Q: The target is an ArsR family transcriptional regulator from Acidipropionibacterium acidipropionici.

Target sequence: MSDAKGTPSDDDLVFKALASPVRRQILDLLKESPRTTGEVCAKVQGLDRTTVLQHLRVLERAGIVNGDKVGRQRRLTLAPLPIKRIYDRWIGDYARAAVDLLESLGQ

Starting nanobody, numbered sequentially along the chain: EVKLVESGGGLVQPGGSLRLSCAASGSSFSDLWLGWYRQTPGKQRDLVADIDNRGIIRYGDSVKGRFTISRDNTKNTVYLQMNSLKPEDTAVYYCYGATDGARIYWGQGTQVTVSS

Modelled complex:
């Protein structure tokens, strides 16, 4: 359990990926529909193209964005399962524990 | 894998002109996004200009109207024409290339010095 490997866990990659307003904005755009890399860059105003590309790489490394080549463009799609696993393990579980505690106290 | 080689840097007087070139190899050049950043010591790299694979261009505010980016897909080369140079333009200029798979490649940089 406590043996460190020197690399982040899959959960750590997802948490780090979600810890950015820009990356959450990108995820919301892809939740609406698949988009090309160029379309994402155009919609995320105020950032250099290279900055947006770096965010996309973080999202792809975390496994929450997938890209497929379509002609001369790359189509990005949301892959939400790693986010659901974070919710189930780290958010839903703790919310359940808090509810259980409150119920035990309020008898 | 993409390799980028800058050339054309040097010493120039204020008000002068300089043309930087960046030759790319390794990937299909016409699909690359290409551009330049510049960096002074102790500061982060700032966007100078870039051009995507559709030809859409962006310029940094401090160079608009003075610098022109262009690409020649037959020579696998991107150019930065720098006119009306100022001492504030003194920096190391880095070429970048990006694939649509979000991989970013950087050149080694070329020094531009604007000084009398």
């Amino acid at each position: 359990m406590s043996d460190a490997k020197g690399t982040p866990s899959d959960d750590d990659l997802v948490f780090k990926a979600l810890a950015s307003p820009v990356r959450r904005q990108i995820l919301d755009l892809l939740k609406e529909s698949p988009r090309t890399t160029g379309e994402v860059c155009a919609k995320v105003q105020g950032l250099d193209r290279t900055t947006v590309l770096q965010h996309l790489r973080v999202l792809e490394r975390a496994g929450i964005v997938n890209g497929d080549k379509v002609g001369r463009q790359r189509r990005l799609t949301l892959a939400p399962l790693p986010i659901k696993r974070i919710y189930d393990r780290w958010i839903g579980d703790y919310a359940r524990a808090a509810v259980d505690l409150l119920e035990s106290l309020g008898q | 894998e993409v390799k980028l080689v800058e050339s054309g840097g040097g010493l120039v007087q204020p008000g002068g002109s300089l043309r930087l070139s960046c030759a790319a190899s390794g990937s299909s050049f016409s699909d690359l996004w290409l551009g330049w950043y510049r960096q002074t010591p102790g500061k982060q790299r700032d966007l100078v200009a870039d051009i995507d694979n559709r030809g859409i261009i962006r310029y940094g505010d401090s160079v608009k109207g003075r610098f022109t980016i262009s690409r020649d897909n037959t020579k696998n080369t991107v150019y930065l024409q720098m006119n009306s140079l100022k001492p504030e333009d003194t920096a190391v200029y880095y070429c970048y290339g990006a694939t649509d798979g979000a991989r970013i490649y950087w050149g080694q940089g070329t020094q531009v010095t604007v000084s009398s």

A: Every structure and effect on binding here is computed rather than measured, reflecting how a predictive model judges the interface.

Q: What does G101Y do in the binder's CDR3?

A: It gives a predicted loss. Glycine only grazes the target's E60 and R74, while tyrosine rests against K69 and R74. The added contact does not explain the setback.

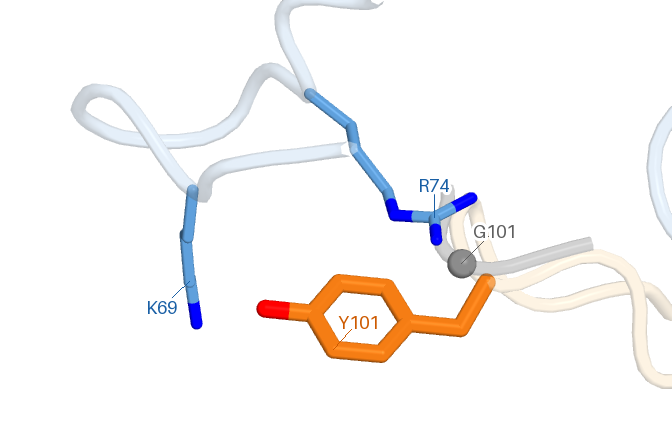
G101Y beside target K69 and R74, with the old side chain gray, the new one orange and target residues blue. Each close-up shows one of several predicted models, with close polar atoms joined by dashes; some don't hold up in repeat predictions, and the text doesn't count them.

Q: What about R58K in CDR2 with I104T in CDR3?

A: The pair is computed to be strongly unfavorable. In the parent sequence, R58 hydrogen-bonds to the backbone of target L47 and lies against target R49 despite their like charges, while I104 covers target T50 and L53. The variant cannot be placed reliably, so its contacts are unknown.

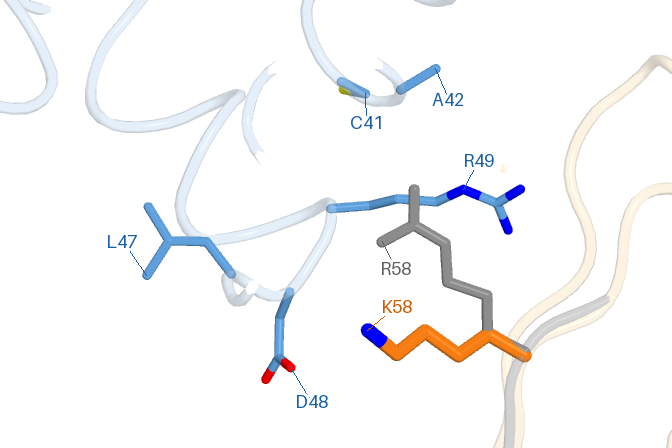
R58K overlaid on the parent's pose, near target C41, A42, L47, D48 and R49.

Q: How does D50E in CDR2 fare alongside G101V?

A: A large loss is predicted. Binder D50 forms a salt bridge with target R49, and G101 hardly reaches the target. Both swaps add bulk, but no dependable complex emerges to show which matters.

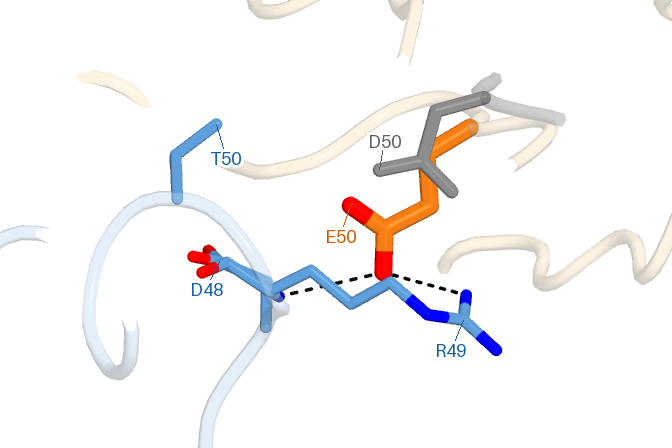
D50E with target D48, R49 and T50.

Q: And I57P in CDR2?

A: This swap is computed to be very unfavorable. I57 has no consistent target contact, yet the variant lacks a clear binding mode. Proline removes a backbone hydrogen-bond donor and restricts the chain, so it may disturb the binder's neighboring I56 and R58, which both meet target R49.

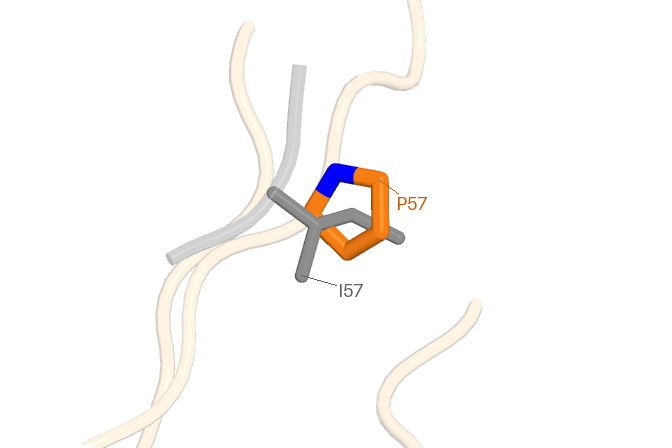
I57P overlaid on the parent's pose, with no target residue close enough to draw.

Q: What happens with D100E in CDR3?

A: It brings a predicted gain and enters the parent sequence. Aspartate makes a salt bridge with target K69 and leans on R74. Glutamate gives up that bridge but hydrogen-bonds to target T37 and the R74 backbone, and touches Q73. Its extra methylene probably puts these partners within reach.

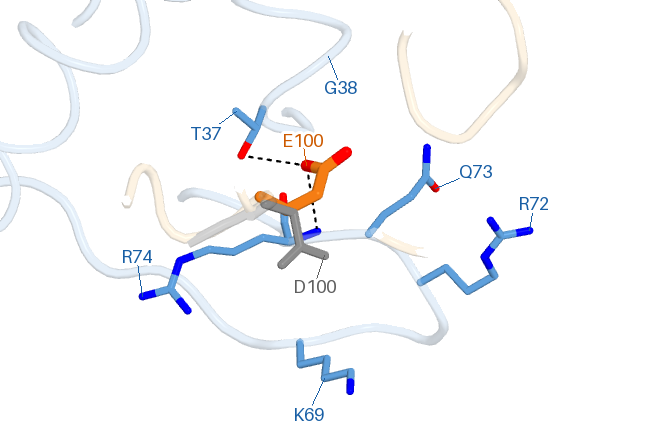
D100E among target T37, G38, K69, R72, Q73 and R74.

Q: On that parent, what comes of D31F in CDR1 plus G101Y?

A: The result is a large predicted loss. Phenylalanine cannot keep D31's salt bridge to target R72, while G101 has only a glancing contact with target R74 to give up. The missing bridge is a plausible cause, but the variant's placement is too uncertain to tell.

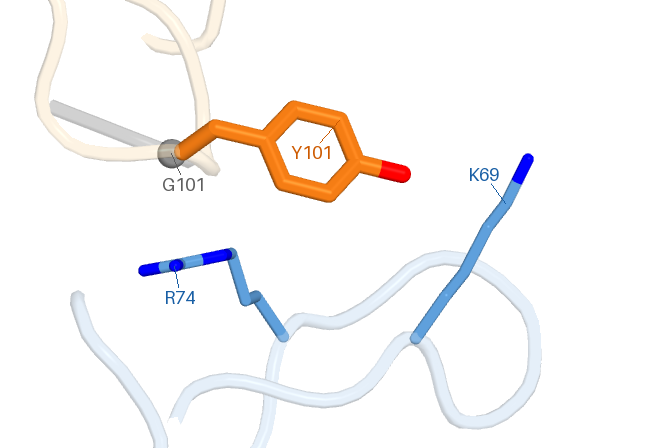
G101Y near target K69 and R74.

Q: Suppose G101Y comes with R103D, also in CDR3?

A: That combination is computed to be favorable, and both swaps carry forward. Binder R103 only skims target R57, another positive residue, whereas D103 forms a salt bridge with it. Y101 lies against target R74, which glycine scarcely reaches, and makes a backbone hydrogen bond to R57. Elsewhere, binder R54 gains contact with target Q73 and I104 leaves target L53. Charge reversal is an appealing explanation, though it is not tested alone.

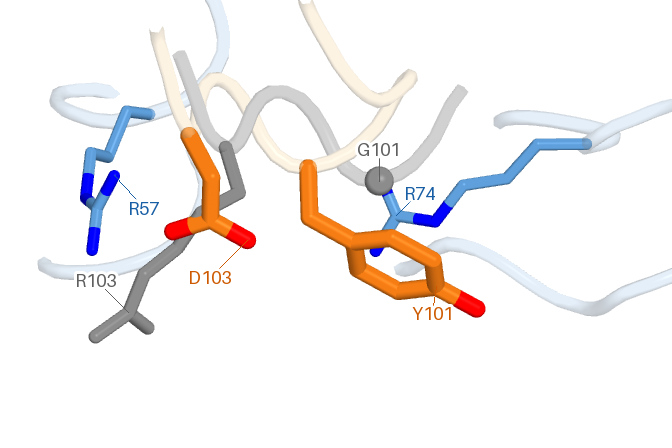
G101Y and R103D with target R57 and R74.

Q: What does I104T do by itself?

A: It causes a large predicted loss, with no trustworthy arrangement of the complex. In the current parent, I104 sits against target T50 and Q54. Threonine is smaller and more polar, which suggests that this patch needs a larger nonpolar side chain.

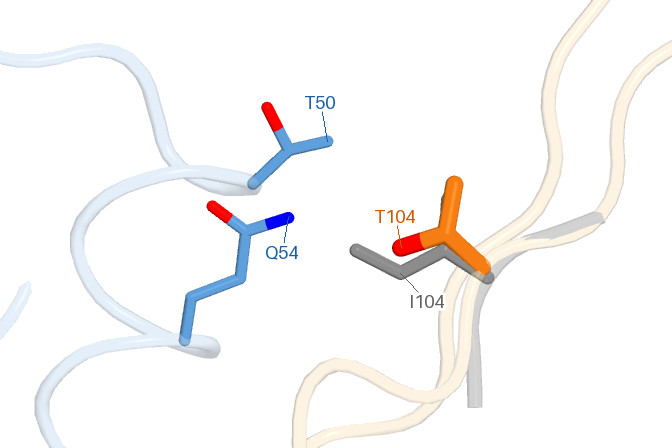
I104T overlaid on the parent's pose, beside target T50 and Q54.

Q: And I104T together with W33V in CDR1?

A: This is computed to be highly unfavorable, and the new contacts cannot be read reliably. W33 spreads across target T37, G38, C41, R49 and L53, a surface valine is probably too small to cover. However, I104T does badly alone, so the share due to W33V is unknown.

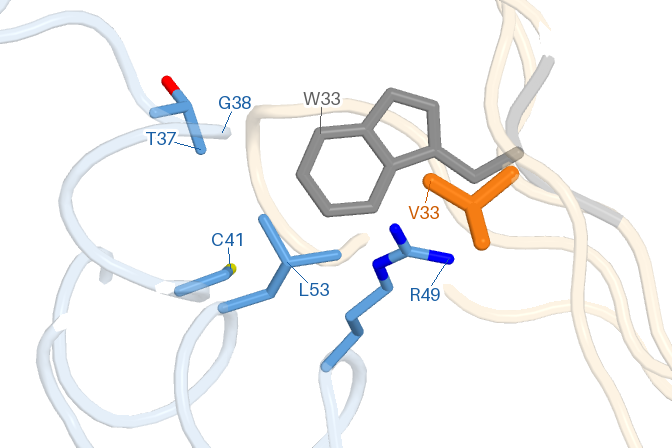
W33V overlaid on the parent's pose, with target T37, G38, C41, R49 and L53.

Q: How about Y96G and E100D, both in CDR3?

A: They produce a steep predicted loss and leave the binder's position unresolved. Glycine removes the ring resting on target T50, and aspartate shortens the side chain reaching target T37 and the R74 backbone. The starting design has a defined interface with D100, which casts suspicion on Y96G without isolating it.

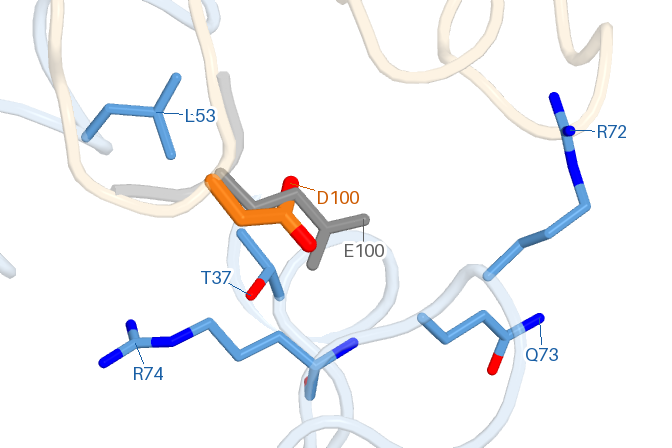
E100D among target T37, L53, R72, Q73 and R74.

Q: What follows from R54I and R58K in CDR2?

A: A predicted gain, so both join the parent sequence. I54 keeps arginine's contact with target Q73. K58 only brushes target L47 and R49, giving up R58's hydrogen bonds to the target backbone, and binder D52 loses its salt bridge to R49. These losses do not explain a gain, although less crowding of positive charge around R49 might.

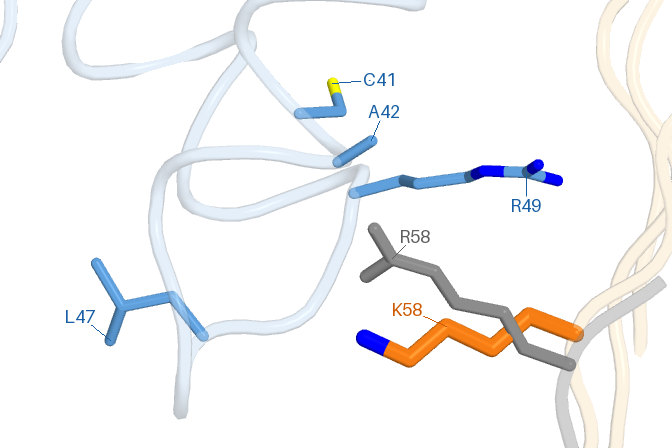
R58K near target C41, A42, L47 and R49.

Q: What about W33M with D103N?

A: Together they are computed to be strongly unfavorable. Methionine lacks the broad ring that covers target T37, C41, R49 and L53, and asparagine lacks the charge that pairs with target R57. Either could matter, and there is no credible complex to inspect.

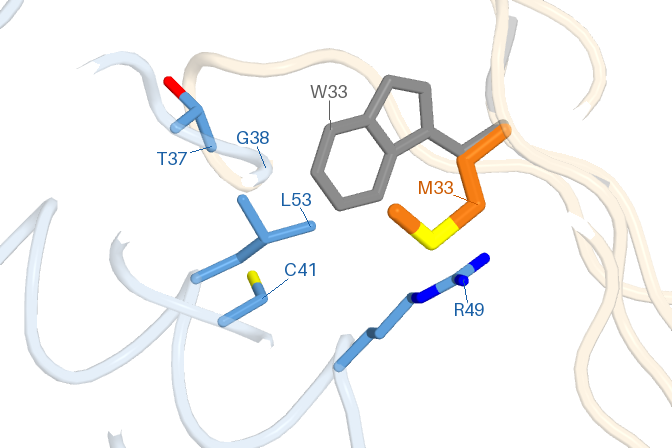
W33M with target T37, G38, C41, R49 and L53.

Q: How do D50G and Y96I fare?

A: The predicted loss is large. G50 cannot maintain the salt bridge to target R49, and I96 hardly reaches target T50, where tyrosine rests. The interface also rearranges: binder E100 pairs with R49, D31 loses target R72, and W33 slips off target T37 and C41. One or both of the replaced residues may help hold the binder in register.

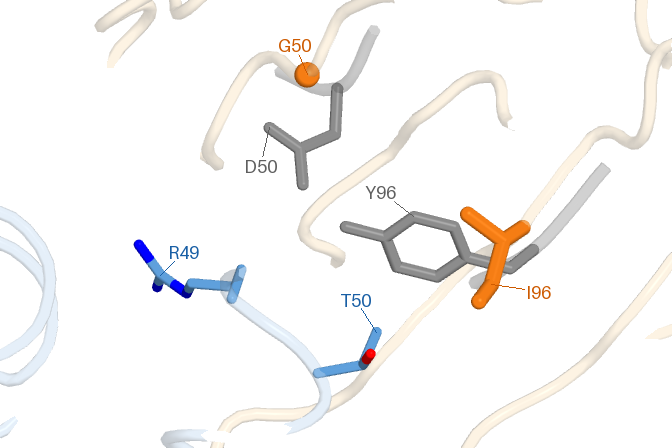
Y96I and D50G beside target R49 and T50.

Q: And S30I in CDR1 with D50E?

A: This variant is computed to be very unfavorable, which its contacts do not explain. I30 keeps serine's backbone hydrogen bond to target R72 and adds packing there, while E50 retains the salt bridge to target R49. Keeping a charge pair does not guarantee an equally good prediction.

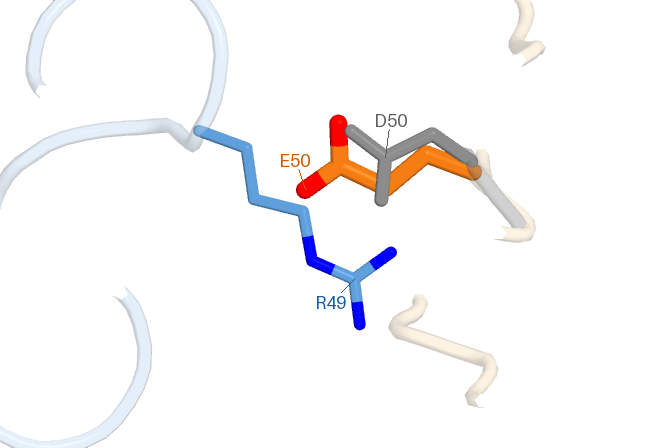
D50E beside target R49.

Q: What is the effect of K58L with Y96D?

A: It is a large predicted loss. L58 gives up lysine's faint contacts, and D96 trades the ring's packing against target T50 for a salt bridge with R49. Binder Y37 also loses its hydrogen bond to target D48, and I104 leaves target Q54. The new bridge apparently cannot make up for all this.

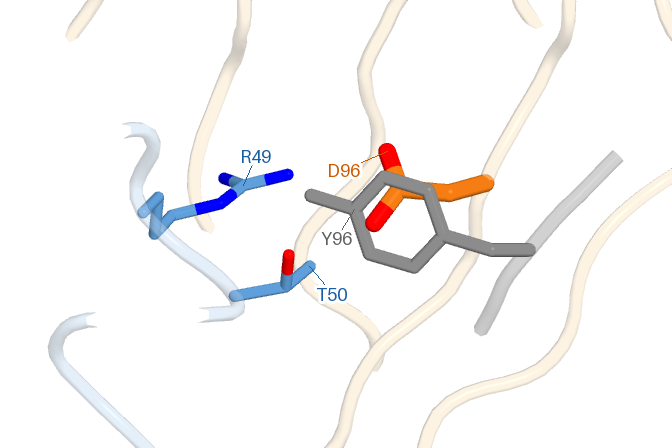
Y96D with target R49 and T50.

Q: What if I54R and Y101G restore those two starting residues?

A: Reverting them is computed to be unfavorable. R54 scarcely meets target Q73, and G101 loses the ring's packing against target R74, although binder D52 regains its bridge to target R49. At least one of I54 and Y101 seems useful here. Since G101Y alone is a predicted loss in the starting design, any benefit from tyrosine probably depends on its surroundings.

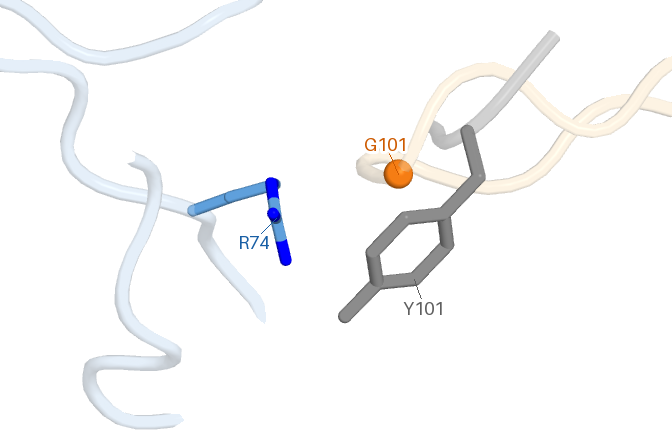
Y101G beside target R74.

Q: How does the binder respond to D31L and W33Y in CDR1?

A: With a large predicted loss. L31 still touches target R72 but cannot form the salt bridge. Y33 keeps target T37, R49 and L53 but misses C41. New bridges from binder D52 to target R49 and from E100 to target R74 do not compensate, suggesting that aspartate's charge, tryptophan's larger ring or both matter.

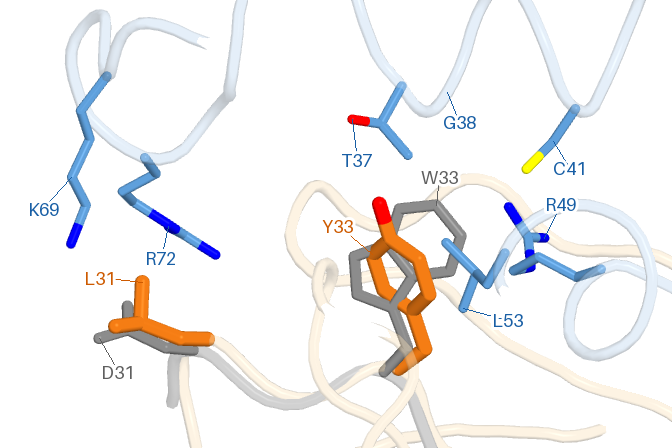
W33Y and D31L among target T37, G38, C41, R49, L53, K69 and R72.

Q: And D50G with Y101R?

A: These are computed to be highly unfavorable, with no settled position for the binder. Glycine removes the salt bridge to target R49, while arginine puts a positive charge where tyrosine lies against target R74. Lost attraction and added repulsion are both plausible.

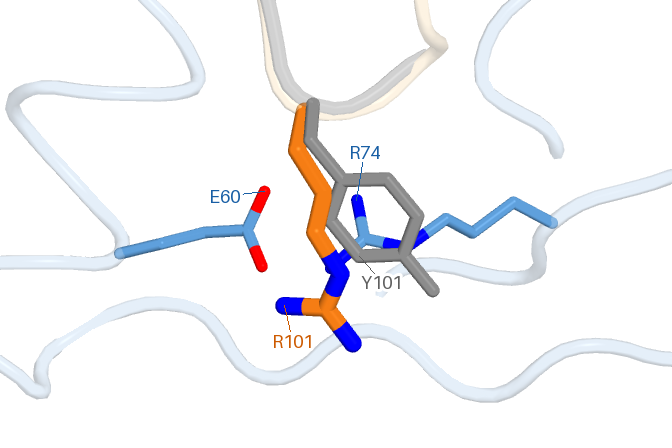
Y101R near target E60 and R74.

Q: What about I56D in CDR2 with I104L?

A: The pair is computed to be about neutral, and the parent sequence stays. D56 keeps the backbone hydrogen bond to target R49 and adds a salt bridge to it, and binder D52 also pairs with R49. L104 covers target T50 and Q54 as isoleucine does. Leucine appears tolerated, although the two swaps could offset each other.

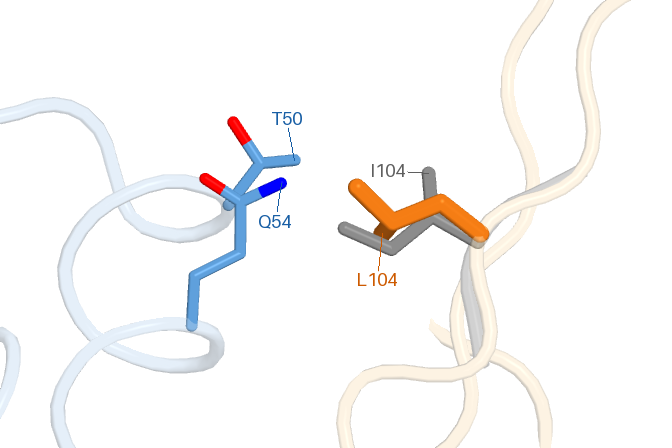
I104L beside target T50 and Q54.

Q: Which design comes out best overall?

A: The one carrying R54I, R58K, D100E, G101Y and R103D, a large predicted gain over the start with a confidently modelled interface.

Its sequence: EVKLVESGGGLVQPGGSLRLSCAASGSSFSDLWLGWYRQTPGKQRDLVADIDNIGIIKYGDSVKGRFTISRDNTKNTVYLQMNSLKPEDTAVYYCYGATEYADIYWGQGTQVTVSS

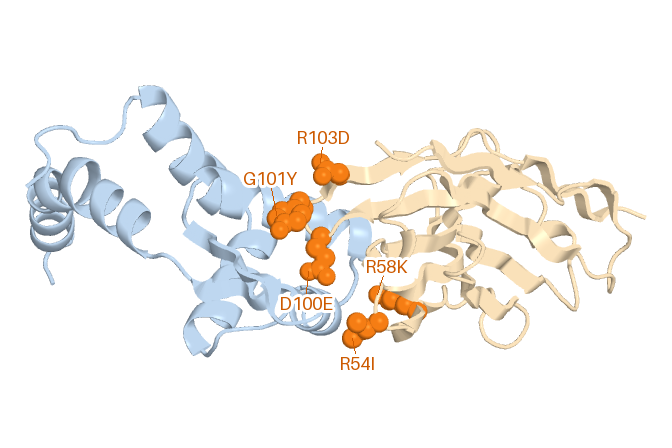
The final complex, with the target pale blue, the binder pale orange and side chains that differ from the start as orange spheres.

Q: What does this target want from a binder?

A: The predictions favor acidic side chains facing the target's arginines: binder D31 at R72, D50 at R49 and D103 at R57. At binder position 100, they prefer glutamate, which reaches target T37 and the R74 backbone. They also favor broad packing, with W33 across target T37, C41, R49 and L53, Y96 on target T50, and isoleucine or perhaps leucine at 104 against target T50 and Q54. The binder's framework Y37 and L47 meet target D48, while I54 and Y101 rest on target Q73 and R74.

The predictions argue against proline at binder position 57, threonine at 104, and variants that shrink W33 or Y96 or replace those aspartates. Most of these preferences come from paired swaps, so individual contributions remain inferences.